A tyrosine at the end of a helix marked the site studied on the HTH La-type RNA-binding domain of human La-related protein 6. Beside it lay a loop bearing adjacent valines.

Target sequence: KPPDEELIKKLVDQIEFYFSDENLEKDAFLLKHVRRNKLGYVSVKLLTSFKKVKHLTRDWRTTAHALKYSVVLELNEDHRKVRRTTPVPLFP

Starting nanobody: AVQLQASGGGFVQPGGSLRLSCAASGFTYGRYLVGWFRQAPGKEREFVSAIHMILGTKYYADSVKGRFTISRDNSKNTVYLQMNSLRAEDTATYYCAAIKREFSGGYEAEYWGQGTQVTVSS

Here is the predicted structure of the unmutated complex.
């Protein structure tokens, strides 16, 4: 059952912010997960557990559905993981 | 096939208004923004505005915020750019494009349409 457009937009906006250069520079926990593997994928289930995402939905499948609409993030084949379409820059 | 057909350009006095239209098809709306770049003679193409056709999220260059409004009509696969309070420096060829946004705040057009001329002059 697809979520409404308002919920999709809120989920996409919040998660795109998490992956922004500005946020990753200051969010060591998420940056560590981004760098944990060579492909840069982070679990959608993990992202759904974050406080601001959890307030929008507790279902990672809803989060994954919303992320299909991101122009800067991409899901993997089974939609369980997501990454930036462009590499994370090196931070000082 | 990707189609990005811009129209609505013209001549207008400073302070006037024009509305540009872009008929956009042939690509996945969820993966691209649809929007506008412009190029004045002797200058590089610059981003103007873009909209997410599904989510409705709108993006504007600082130079046009408050004066230009982007909108969409999904029943017609069309994006509109309402340009108000036009200035001489808005004179340019305006290009509709399918655009990827970058996290750094940049915009990259992957597909380009034909341009439409906007001339703001007394």

Residues are numbered sequentially along each chain, not by an antibody scheme. Initially, binder H52, I54 and L55 in CDR2 gathered around that tyrosine, target Y69, while CDR1 and CDR3 reached target V71 and V72. All structures and binding changes described here were computed, not measured.

## Trial 1

L33→Y, L55→W and F103→W enlarged a binder residue in each CDR. L33 had contacted target V71; L55, target I8, V12 and Y69; and F103, target E16, F19, S20, V72, L73 and R84. Computed binding went down sharply. No reliable pose emerged, perhaps because at least one larger side chain did not fit.

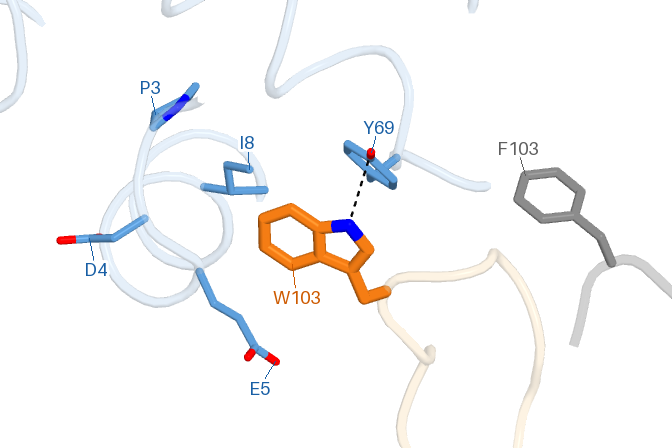
F103→W (old side chain gray, new orange) with target I8 and Y69 (blue), the old binder overlaid on the new pose. Only one of the repeated predictions is pictured each time, with dashes for its possible hydrogen bonds; the description keeps to bonds found in a majority of the models.

## Trial 2

T28→D and R31→K in CDR1 accompanied R101→P in CDR3. T28 had lacked steady contact, R31 had grazed target V71, and R101 had rested against target V72. Computed binding went up, making this the running best. P101 covered target V71 and V72, K31 only brushed the surface, and D28 stayed clear. Proline's nonpolar ring may have suited the valines, although its contribution was not isolated.

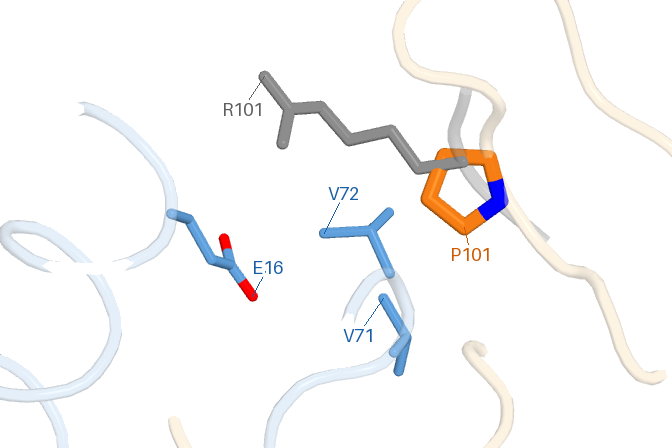
R101→P with target E16, V71 and V72.

## Trial 3

K58→T in CDR2 and E102→T in CDR3 replaced charged residues without steady target contacts. Computed binding rose, and both were carried forward. Neither threonine engaged the target, but backbone hydrogen bonds appeared from binder L55 to target K9 and binder F103 to target D21, suggesting an indirect effect on loop placement.

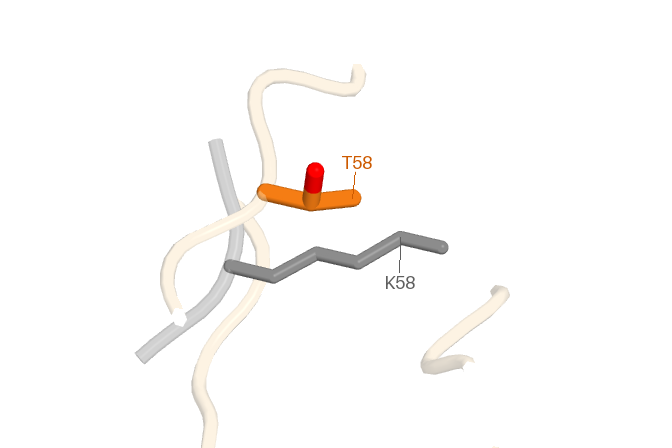
K58→T, with no target residue nearby.

## Trial 4

D28→T in CDR1 joined G106→A and E108→R in CDR3, all at positions lacking steady contact. Computed binding fell steeply. The new residues also stayed clear, yet binder L55 lost target I8 and K9. Altered loop shape or the more positive charge may have shifted the binder.

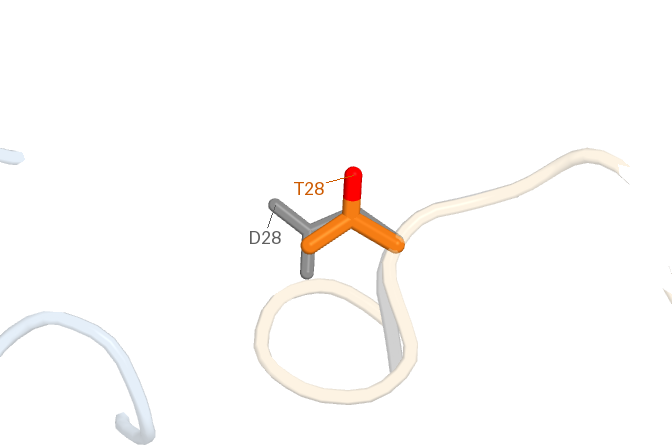
D28→T, the old binder overlaid on the new pose, with no target residue nearby.

## Trial 5

K31→N and P101→A replaced a lysine that grazed target V71 and the proline covering target V71 and V72. A large drop in computed binding followed. N31 hydrogen-bonded to the backbone of target K68, but A101 scarcely reached the valines, and binder K100 lost its hydrogen bond to target V71. Alanine may have offered too little surface.

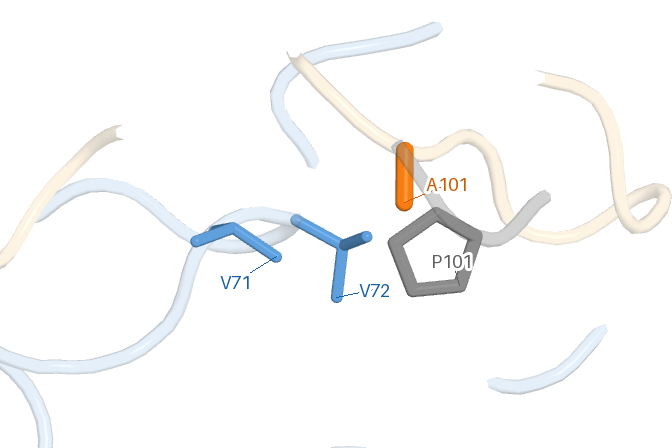
P101→A with target V71 and V72.

## Trial 6

L55→D alone changed the CDR2 leucine lying against target I8, K9 and Y69. Computed binding went far down. No dependable pose remained, probably because a short, charged side chain suited this largely nonpolar patch poorly, despite the nearby lysine.

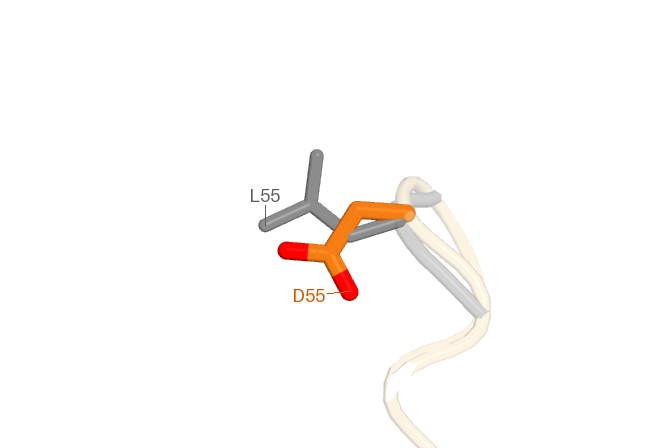
L55→D, the old binder overlaid on the new pose, with no target residue nearby.

## Trial 7

H52→V and T57→H in CDR2 came with K100→W in CDR3. H52 and K100 had hydrogen-bonded to the target backbone at Y69 and V71, respectively, while T57 had brushed target K9. Computed binding dropped sharply. The binder could not be placed confidently, possibly because it had lost side chains that held the target backbone.

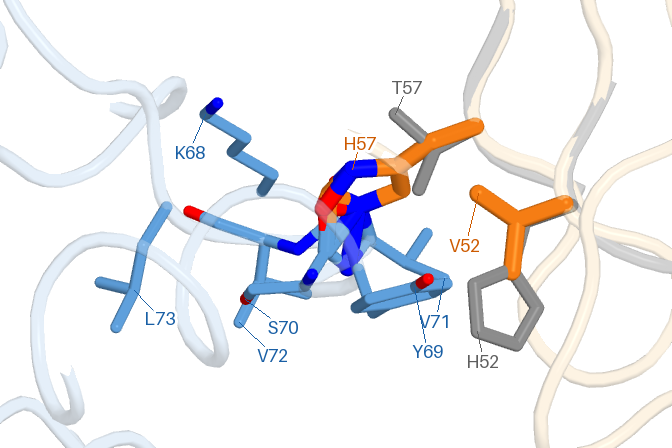
T57→H and H52→V with target K68 through L73, the old binder overlaid on the new pose.

## Trial 8

M53→L and T57→N in CDR2 were combined with T102→D. Only T57 had reached the target, lightly, at K9. Computed binding went down. N57 hydrogen-bonded to target K9 and D13, and binder R72 and K76 formed salt bridges with target E5. These apparently did not offset the lost backbone-mediated bonds to target K9, D21 and V71.

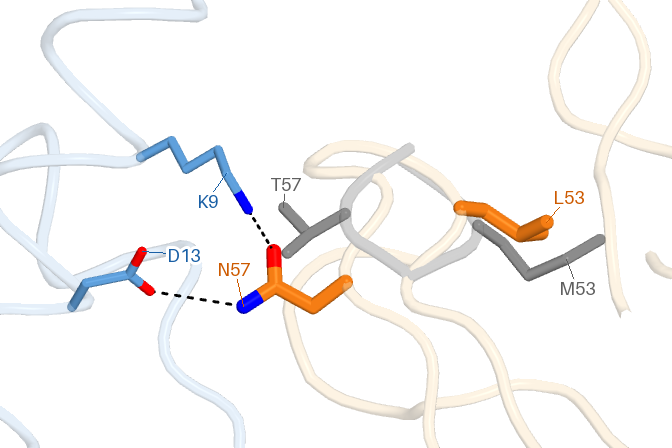
T57→N and M53→L with target K9 and D13.

## Trial 9

G30→H in CDR1 and P101→W replaced a glycine skimming target S70 and V71 and the proline over the valines. Computed binding stayed about level, and neither was kept. H30 lay against target K68 and Y69, and W101 against target E16, V71 and V72. These gains may have balanced binder L33 leaving target V71 and binder L55 leaving target K9.

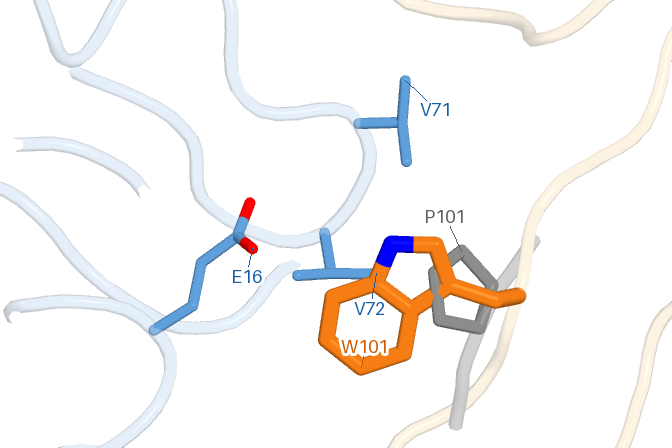
P101→W with target E16, V71 and V72.

## Trial 10

K31→N and P101→A, beside the target valines, were repeated with T57→S, at a position grazing target K9. Again computed binding fell far. S57 kept that light contact and N31 bonded to the backbone of target K68, but A101 hardly met the valines, consistent with a need for more side-chain surface there.

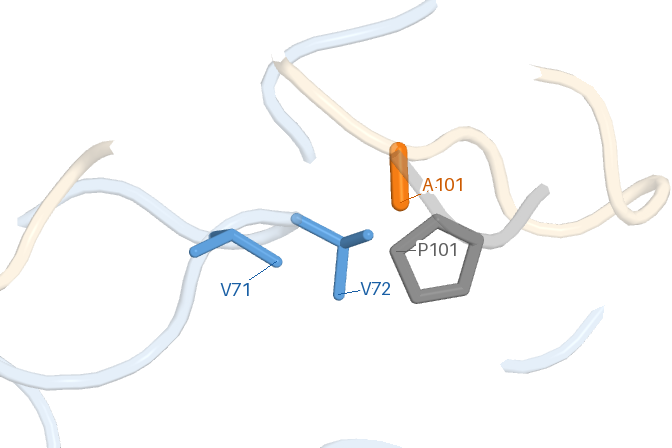
P101→A with target V71 and V72.

## Trial 11

Y29→F removed the hydroxyl from a CDR1 tyrosine that brushed target V71. Computed binding was essentially unchanged, and the running best stood. F29 made no steady contact, so the hydroxyl appeared dispensable.

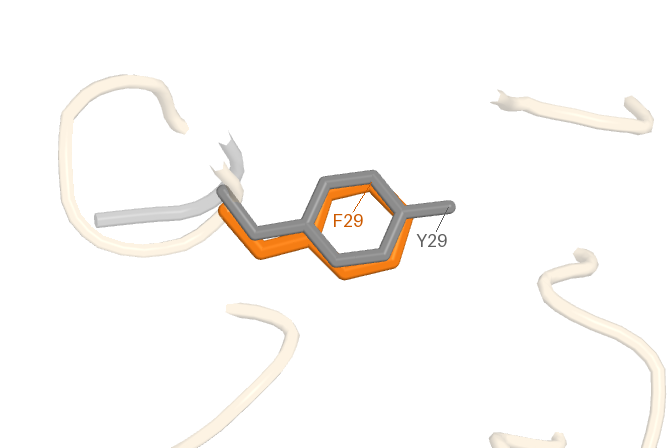
Y29→F, with no target residue nearby.

## Trial 12

Y29→V, at that same peripheral position, accompanied F103→Y. F103 had nestled among target F19, S20, V72, L73 and R84. Computed binding held roughly steady, and neither was retained. Y103 kept target V72, R84 and the backbone bond to D21, adding hydrogen bonds to target V72 and T85, while binder K100 lost its bond. The site seemed to tolerate a hydroxyl on the ring.

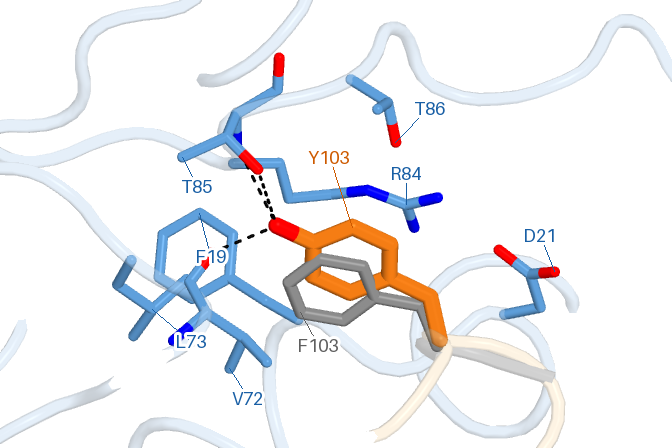
F103→Y with target D21, V72, R84 and T85.

## Trial 13

G30→I added a branched side chain where glycine had skimmed target S70 and V71. Computed binding went up slightly, giving a new running best. I30 additionally brushed target K68 and Y69, and this modest extra coverage may explain the gain.

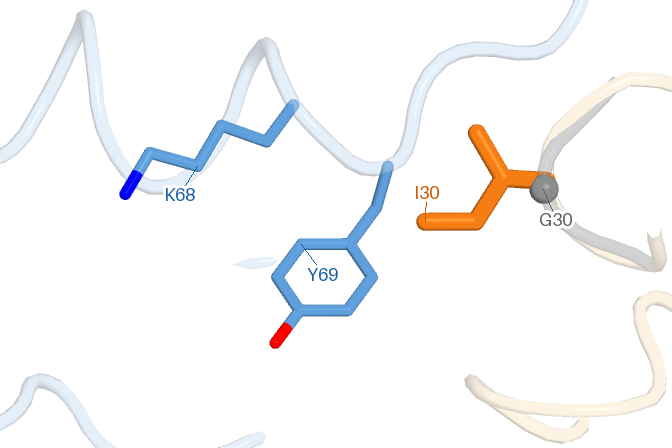
G30→I with target K68 and Y69.

## Trial 14

K100→F and F103→Y changed the lysine bonded to the backbone of target V71 and the ring beside target V72 and L73. Computed binding went down steeply. F100 made no steady contact, and Y103 left those residues for target D21, T86 and P89. Since tyrosine had been tolerated in trial 12, losing the lysine, or the combination, was the likelier cause.

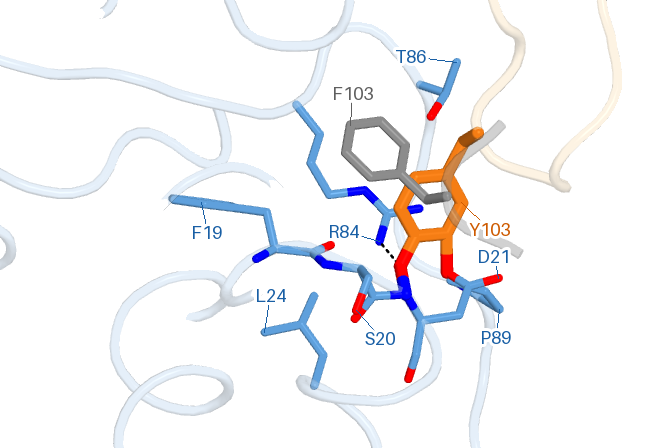
F103→Y with target F19, D21, R84, T86 and P89.

## Trial 15

K31→R and P101→R restored the starting arginines where lysine had grazed target V71 and proline had covered both valines. The fall in computed binding was large. R31 made only glancing contacts, and R101 traded the valines for a salt bridge with target E16, while binder K100 lost its bond. Nonpolar coverage probably mattered more than the charge pair.

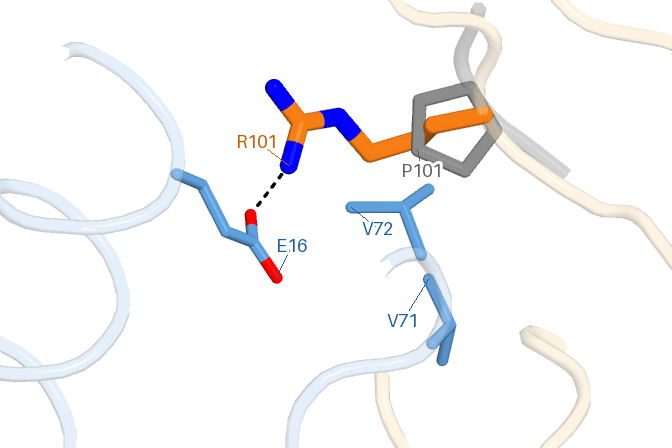
P101→R with target E16, V71 and V72.

## Trial 16

F103→E replaced the ring seated among target F19, S20, V72, L73 and R84. Computed binding dropped heavily. E103 formed a salt bridge with target R84 and a hydrogen bond to target T86, but sat near the like-charged target D21. Repulsion and lost hydrophobic packing likely outweighed the new bonds.

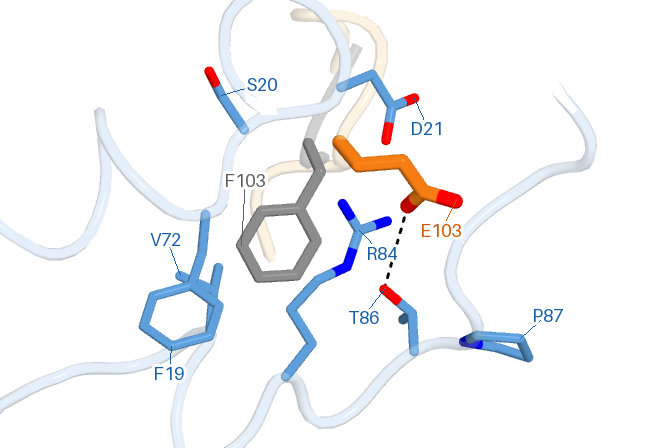
F103→E with target F19, D21, R84 and T86.

## Trial 17

Y107→F altered a CDR3 residue without steady target contact. Computed binding barely moved, and tyrosine was retained. F107 also stayed clear. Elsewhere, binder L55 lost target K9 while binder T57 gained it, among shifts that apparently had little net effect.

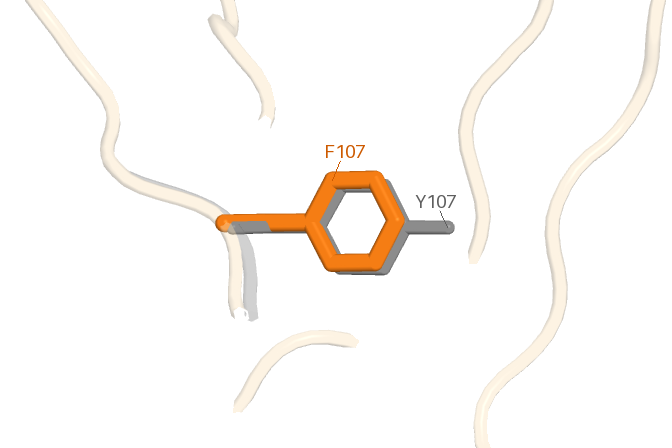
Y107→F, with no target residue nearby.

## Trial 18

L55→Y placed an aromatic ring where leucine had met target I8, K9 and Y69. Computed binding went far down. Y55 kept only target Y69, which binder H52 and I54 both lost. The bulkier side chain probably displaced CDR2.

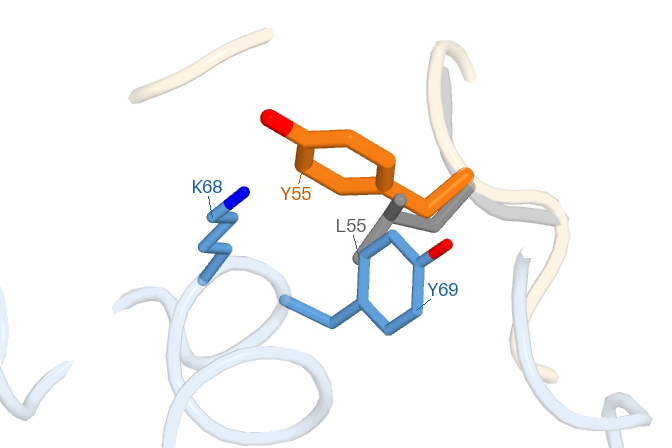
L55→Y with target K68 and Y69, the old binder overlaid on the new pose.

## Trial 19

V34→T in CDR1 and M53→L in CDR2 changed residues with no steady target contact. Computed binding declined. Neither new residue engaged the target, but binder L33 and K100 lost target V71, suggesting altered support for the loops.

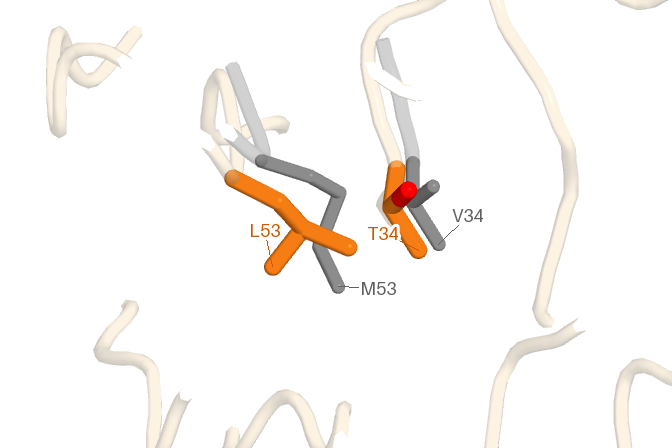
V34→T and M53→L, with no target residue nearby.

## The final design

The overall best came from trial 13 and carried T28→D, G30→I, R31→K, K58→T, R101→P and E102→T. Its computed binding was far above that of the start, with moderate confidence in the predicted interface.

Final sequence: AVQLQASGGGFVQPGGSLRLSCAASGFDYIKYLVGWFRQAPGKEREFVSAIHMILGTTYYADSVKGRFTISRDNSKNTVYLQMNSLRAEDTATYYCAAIKPTFSGGYEAEYWGQGTQVTVSS

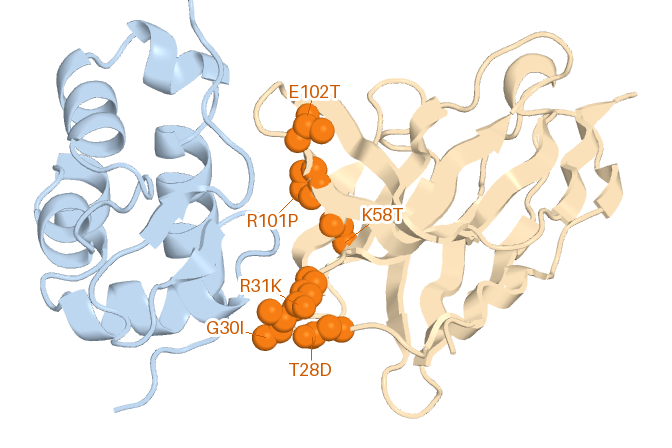
The final complex, with the target pale blue, the binder pale orange and side chains differing from the start as orange spheres.

The predictions favored a binder with well-fitted nonpolar side chains: leucine at 55 against target I8, K9 and Y69, proline at 101 over target V71 and V72, and phenylalanine at 103 among target F19, V72, L73 and R84. Tryptophan at 101 and tyrosine at 103 were each tolerated in one combination. Binder L33 and I54 added packing, H52 and K100 hydrogen-bonded to the target backbone, and isoleucine at 30 helped slightly. The threonines at 58 and 102 helped as a pair without steady contact of their own.

The predictions disfavored aspartate or tyrosine at binder position 55 and glutamate at 103. Less certainly, because other replacements accompanied them, they also disfavored alanine or arginine at 101, leucine at 53, and replacing H52 or K100. Salt bridges gained at the expense of nonpolar packing did not raise computed binding.